The target is the flagellar protein FliT from Methylicorpusculum, and the starting design is a 93-residue minibinder that lays its second and third helices against the target's helices. All structures and binding outcomes here are computed, and none has been measured.

Target sequence: MNAATLEQALDLTEQMLMLALQQEWEQLNQLEALQRETIQSFFNQGAVLTQNDQSLIIKINSLLDQVIALSEDQMHSLNDQMTQMKKGRAAAKAYGQGEP

Starting design: EEEKEEIEEEIEEVKEKAEEIKDVVKSPESLTLKEVFEFIQEVREQLRKLMEIAEKALELNDPEAIKIAEYWSDFLFELLEALNEKLEEILKQ

In silico complex, binder last:
Amino acid sequence: MNAATLEQALDLTEQMLMLALQQEWEQLNQLEALQRETIQSFFNQGAVLTQNDQSLIIKINSLLDQVIALSEDQMHSLNDQMTQMKKGRAAAKAYGQGEP
Amino acid sequence: EEEKEEIEEEIEEVKEKAEEIKDVVKSPESLTLKEVFEFIQEVREQLRKLMEIAEKALELNDPEAIKIAEYWSDFLFELLEALNEKLEEILKQ
Repeated sequence: MNAATLEQALDLTEQMLMLALQQEWEQLNQLEALQRETIQSFFNQGAVLTQNDQSLIIKINSLLDQVIALSEDQMHSLNDQMTQMKKGRAAAKAYGQGEP
Repeated sequence: EEEKEEIEEEIEEVKEKAEEIKDVVKSPESLTLKEVFEFIQEVREQLRKLMEIAEKALELNDPEAIKIAEYWSDFLFELLEALNEKLEEILKQ
């Protein structure tokens, strides 16, 4: 009844992508643990992979790549925020405080 | 100061894992589908940790920590691409 399937993993992965698009990173982290367990349980069953299984693995991996791309975009955004904070402070000193 | 030490420890843990995965990727030993997918997921977990580290570093106004997190993110992304190629090779057979 509780046998893990790649279809269950796909459903979890689709939910992860939706959470990443919504920038719900904490909920994504919780779901990621379950998604990893589901995939591990599937492979631990030792079943021979069908062509349908291979198609599901490809789709799951493609969706996970999209989740990571969104995470990379967030990393760049954080780095940009830090850079803008430094430029803002330097500009304020040169323009506003350094002149008076 | 304790939060900055925690960030440094988290970065070191990511570095150690990233170097371990690099050794596996460069090894001539073939990997099973299960092993490749497990390493792919581990890389993704480490990338997520680096994003959390960067968020903490921004709050602490620590630009060096953000640069280090970005460096290891780029490192792990290259490993992810290599692992994805291995995955595709296994599935085409």

At one end of the interface, binder L33 and F37 rest on target F43. In the middle, binder R44, L47 and F77 surround target I68, and at the other end binder L58, P63 and I66 meet target M82. Each mutant is compared with the reference, the best design so far. Mutated residues are always the binder's, and the partners they touch are the target's.

E55 rests on target L78, N84 hydrogen-bonds to N61 and D65, and L87 touches N61. What do E55V, N84S and L87H do together?

Prediction: Computed binding goes down sharply, and the complex cannot be modelled reliably. Serine may be too short for the asparagine's hydrogen bonds, but the three effects cannot be separated.

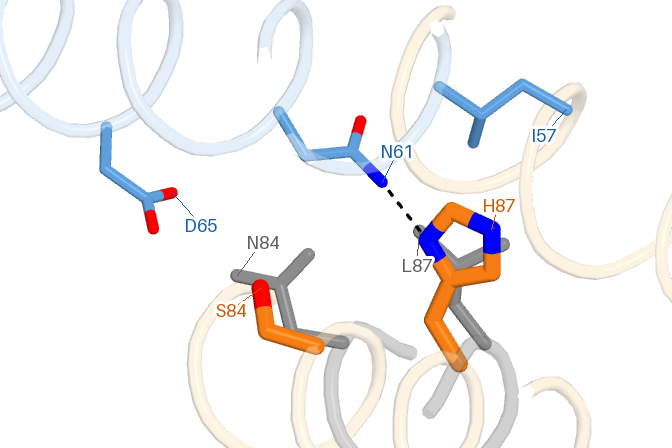
L87H and N84S near target I57, N61 and D65, with old side chains gray, new ones orange and target residues blue. Here and below, any dashes link polar atoms that lie close in one sampled model; the discussion ignores those that don't recur across predictions.

E42 forms a salt bridge with target R36, L50 grazes M75, and L91 touches Q54 and I58. How does a mutant with E42D, L50M and L91W fare?

Prediction: It scores below the reference. Aspartate keeps the salt bridge and tryptophan adds I57, so the contacts do not explain the decline.

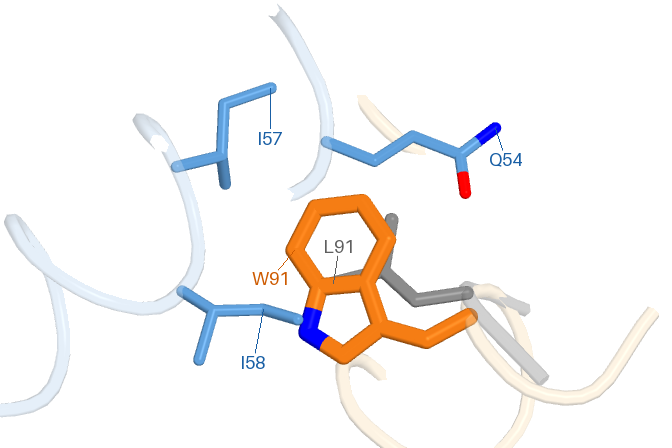
L91W beside target Q54, I57 and I58.

L33 lies against target F43 and L49, E52 hydrogen-bonds to N29, and L58 meets Q81 and M82. What follows from L33K, E52K and L58K?

Prediction: Predicted binding is reduced. K33 leaves F43, K52 loses the hydrogen bond, and K58 shifts to L78. Charged lysines probably suit these largely nonpolar patches less well than leucines.

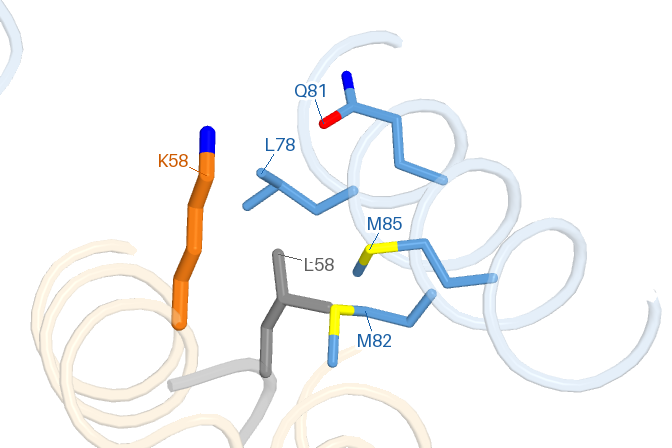
L58K with target L78, Q81, M82 and M85.

K34 touches target F43 and hydrogen-bonds to N44, Q41 hydrogen-bonds to Q35, and E42 pairs with R36. What about K34S, Q41K and E42M?

Prediction: The set is predicted to destabilize the complex greatly, and no reliable arrangement emerges. Removing an acid while adding a positive charge near target R36 may cause repulsion.

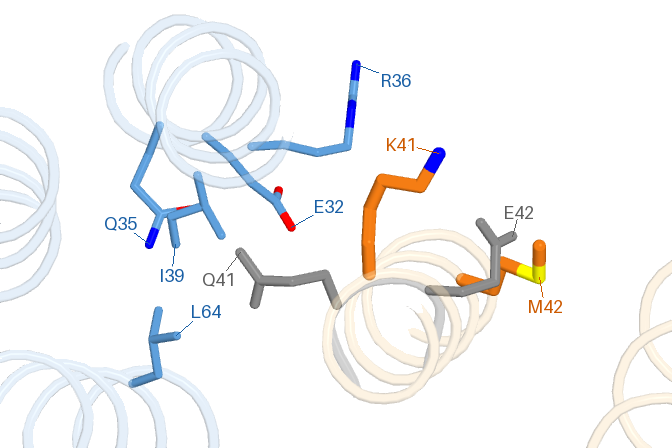
Q41K and E42M near target E32, Q35 and R36.

L47 sits on target I68, while A57 skims M82 and P63 rests against it. How do L47Y, A57W and P63E compare?

Prediction: Computed binding goes down. Tyrosine adds S71 and E72, tryptophan gains nothing, and glutamate trades M82 for a salt bridge with K86. The new contacts may not repay the cost of fitting larger side chains.

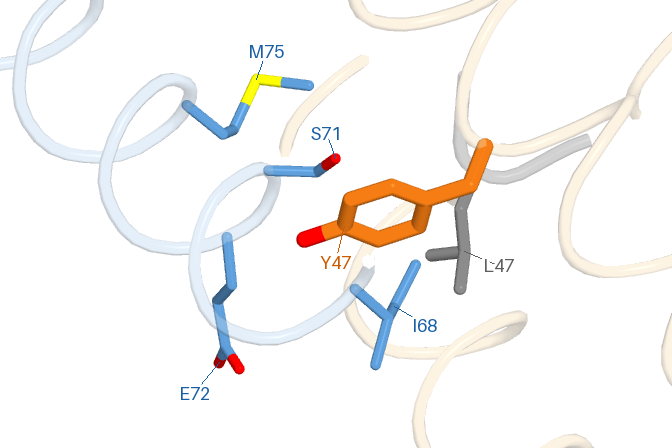
L47Y among target I68, S71, E72 and M75.

L50 has only a glancing contact with target M75. What does L50F do alone?

Prediction: The mutant scores below the reference. The ring gains no further contact, and binder E52 loses its hydrogen bond to target N29, so the extra bulk may nudge the helix.

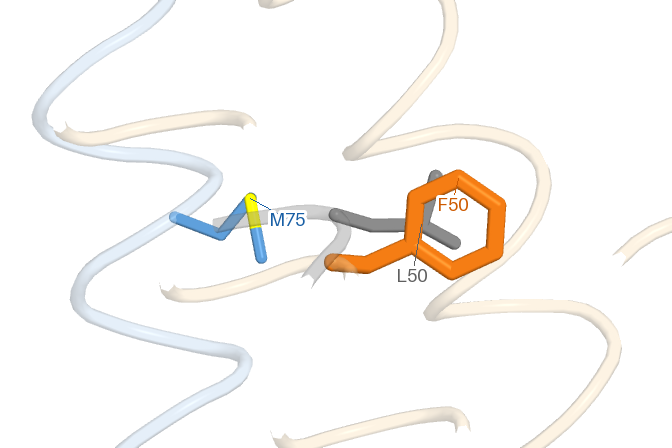
L50F next to target M75.

Suppose L50F is joined by E55F and P63W, replacing residues that touch target L78 and M82, respectively. What happens?

Prediction: Predicted binding is reduced. F55 adds W25 and Q74, and W63 stays on M82. L50F, unfavorable alone, could account for the loss.

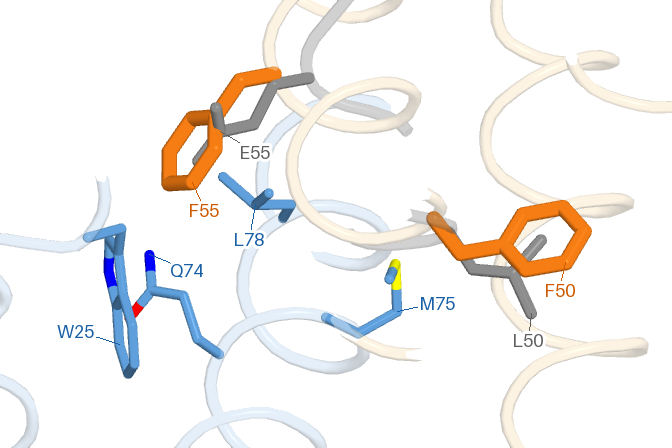
E55F and L50F with target W25, Q74, M75 and L78.

E45 pairs with target R36, E70 hydrogen-bonds to H76 and N79, and L91 touches Q54 and I58. What comes of E45R, E70K and L91I?

Prediction: Predicted binding is essentially unchanged, and the reference stays. R45 faces a like charge, K70 touches its partners without hydrogen bonds, and I91 keeps only I58. The lost polar bonds may contribute little, perhaps because water competes for them.

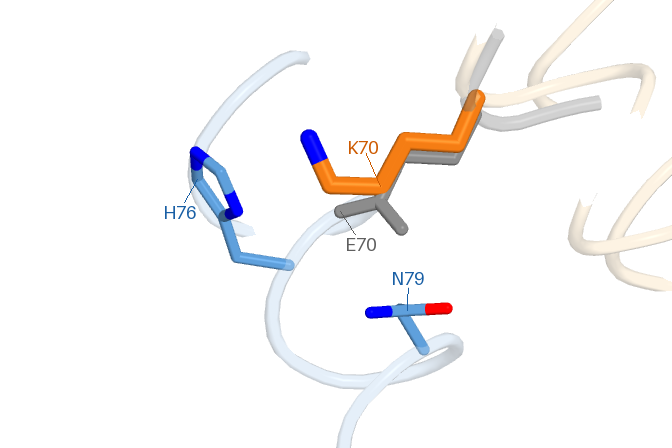
E70K beside target H76 and N79.

V25, in the binder's first helix, has no consistent contact with the target. What is the effect of V25A?

Prediction: Computed binding goes up markedly, and this mutant becomes the reference. Alanine has no consistent contact either, so the gain has no direct explanation. A smaller side chain might let the binder's helices settle differently.

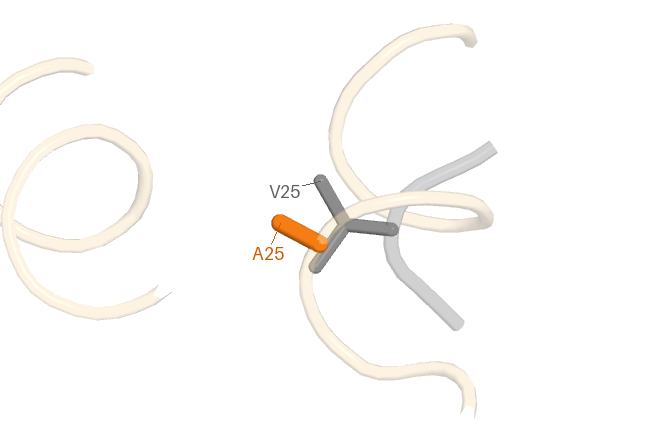
V25A, with no target residue near enough to draw.

Q41 hydrogen-bonds to target Q35. R44 bonds with target N61 and D65 and lies on L64 and I68, while the binder's own N61, in a loop, grazes M82 and R89. What do Q41K, R44F and N61D bring?

Prediction: They are predicted to destabilize the complex. K41 and D61 gain salt bridges to E32 and R89, while F44 meets L28, E32, V67 and I68. Losing the arginine's bonds or placing lysine beside target R36 may outweigh those gains.

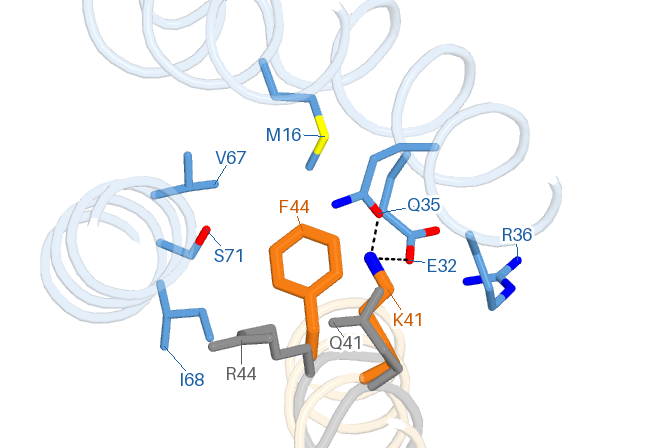
R44F and Q41K near target E32, Q35, R36, V67 and I68.

M51 touches target W25, S71 and Q74, and S73 now just brushes E72. What if M51V and S73Y accompany R44F, which removes the arginine paired with D65?

Prediction: The mutant scores about level with the reference and is not kept. F44 reaches a mostly nonpolar patch including M16, L28 and V67, Y73 gains hydrogen bonds to I68, S71 and E72, and V51 retains only Q74. Gains and losses may cancel.

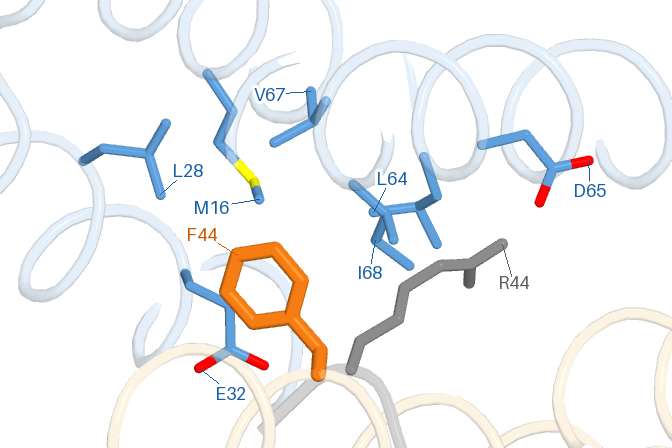
R44F among target M16, L28, E32, D65, V67 and I68.

K34 hydrogen-bonds to target N44, E55 rests on L78, and P63 meets M82 and K86. How do K34N, E55M and P63I perform?

Prediction: Computed binding goes down. The contacts with N44 and K86 disappear, and methionine finds no new partner. Replacing proline might also alter the start of the third helix, though no single cause is isolated.

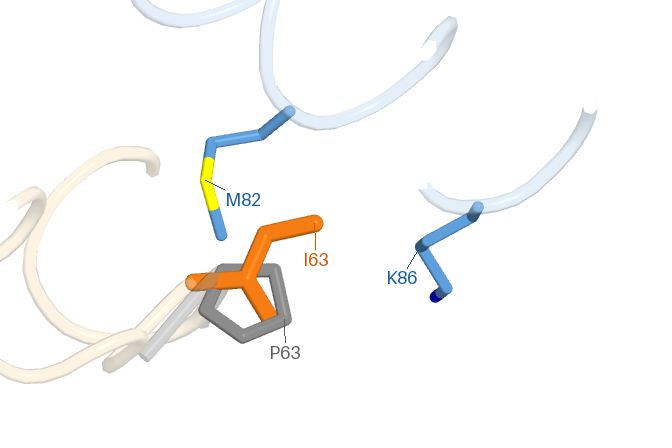
P63I by target M82 and K86.

I66 lies against target N79 and M82. Does I66F change anything?

Prediction: Predicted binding is about the same, so the reference stands. The ring adds L78, but binder A69 and E70 lose target M75 and H76, respectively, which may offset the gain.

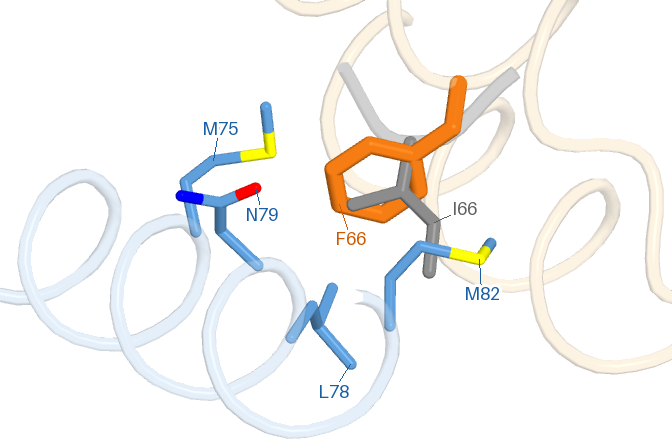
I66F with target M75, L78, N79 and M82.

F37 sits among target I39, F43, I57 and N61. Where does F37V rank?

Prediction: It scores below the reference. Valine reaches only F43, suggesting that this largely hydrophobic hollow needs a big side chain to fill it.

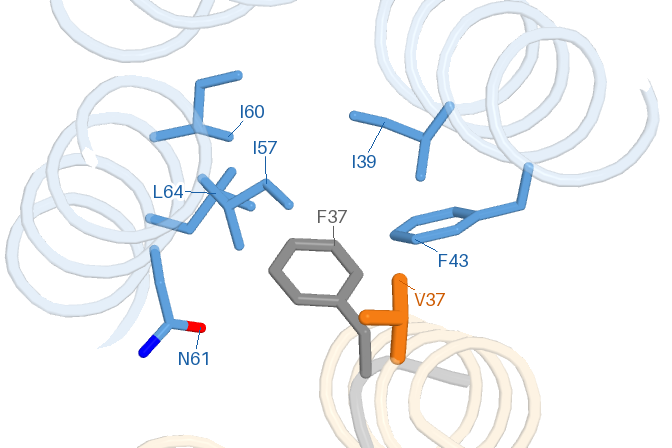
F37V amid target I39, F43, I57 and N61.

L33 touches target F43 and L49, L47 touches I68, and E70 hydrogen-bonds to H76 and N79. What results from L33G, L47F and E70Q?

Prediction: Predicted binding is greatly reduced. G33 loses its contacts, F47 stays on I68, and Q70 keeps the bond to H76 but not N79. Binder R44 also loses its bonds to target N61. Glycine, which lacks a side chain and loosens helices, is a plausible but unproven cause.

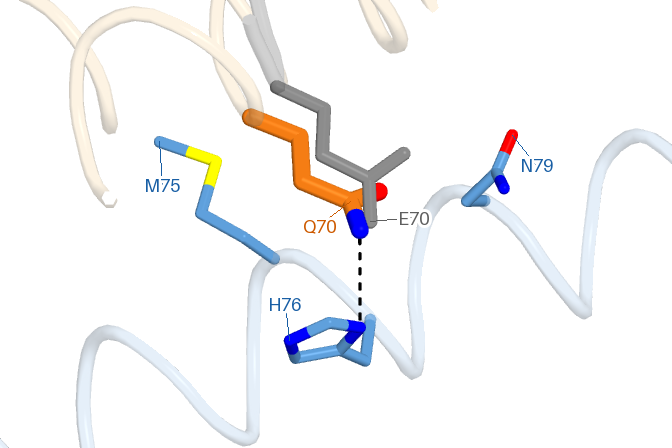
E70Q near target M75, H76 and N79.

K34 contacts target F43 and N44, and E45 pairs with R36. R48 hydrogen-bonds to N29 and pairs with E32, close to the positive R36. What do K34I, E45K and R48L do?

Prediction: They are predicted to stabilize the complex substantially, and all three join V25A in the reference. I34 keeps F43, K45 lies along E32 and R36 despite the latter's like charge, and L48 nestles against W25, L28, E32 and I68. Better hydrophobic packing at position 48 is a likely contributor, but none of the three is tested alone.

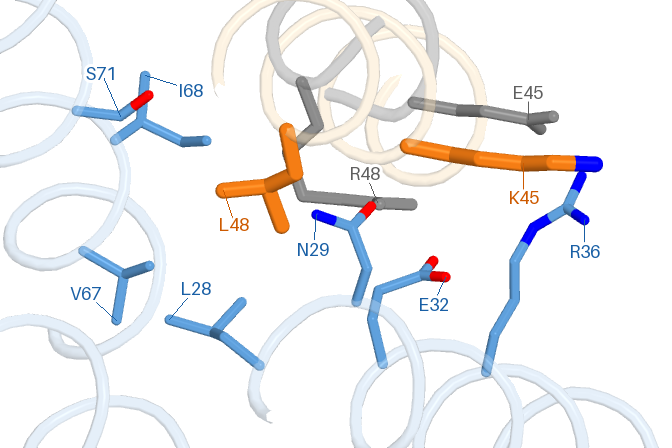
R48L and E45K with target L28, N29, E32, R36 and I68.

Q41 still hydrogen-bonds to target Q35. What does Q41K do by itself?

Prediction: Computed binding goes down steeply. Lysine swaps Q35 for a hydrogen bond to Q40 and lies against R36 and I39. Every mutant containing Q41K scores below its reference, even one that keeps the Q35 bond, so positive charge at this spot beside target R36 may be the problem.

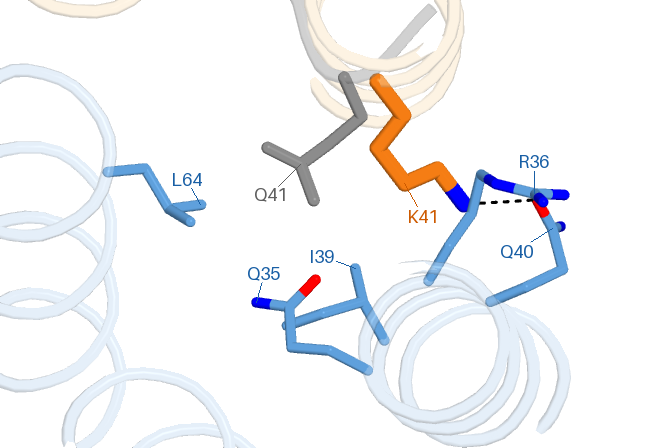
Q41K beside target Q35, R36, I39 and Q40.

The best design overall carries V25A, K34I, E45K and R48L, and its predicted binding is far above that of the start.

Final design: EEEKEEIEEEIEEVKEKAEEIKDVAKSPESLTLIEVFEFIQEVRKQLLKLMEIAEKALELNDPEAIKIAEYWSDFLFELLEALNEKLEEILKQ

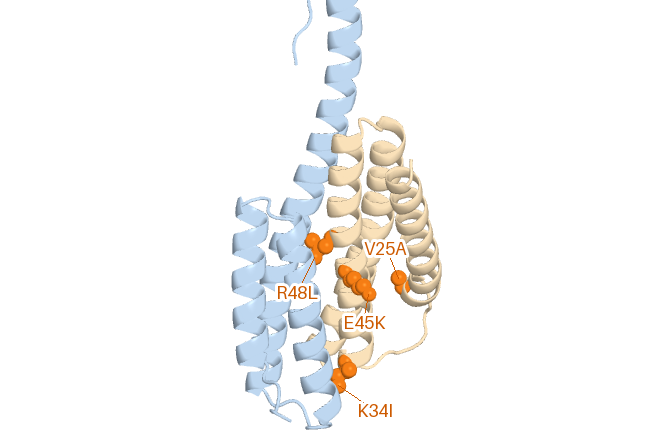
The final complex, with the target pale blue, the binder pale orange and the side chains changed by V25A, K34I, E45K and R48L as orange spheres.

The predictions favor a binder with a long hydrophobic stripe on its second helix: leucine at 33 by target L49, a large ring at 37 by I39 and F43, leucines at 47 and 48 around I68, and methionine at 51 by W25. Leucine at 48 is favored in company with isoleucine at 34 and lysine at 45. Nonpolar side chains at 58, 63 and 66 cover target M82, and away from the interface alanine is preferred to valine at 25.

The favored design also keeps polar partners along that stripe: glutamine at 41 for target Q35, an acid at 42 for R36, and arginine at 44 and asparagine at 84 for N61 and D65, although a ring at 44 is tolerated in one combination. Single mutations argue most clearly against lysine at 41, valine at 37 and phenylalanine at 50. Combined mutations add more tentative warnings against glycine or lysine at 33 and against shortening the side chain at 84.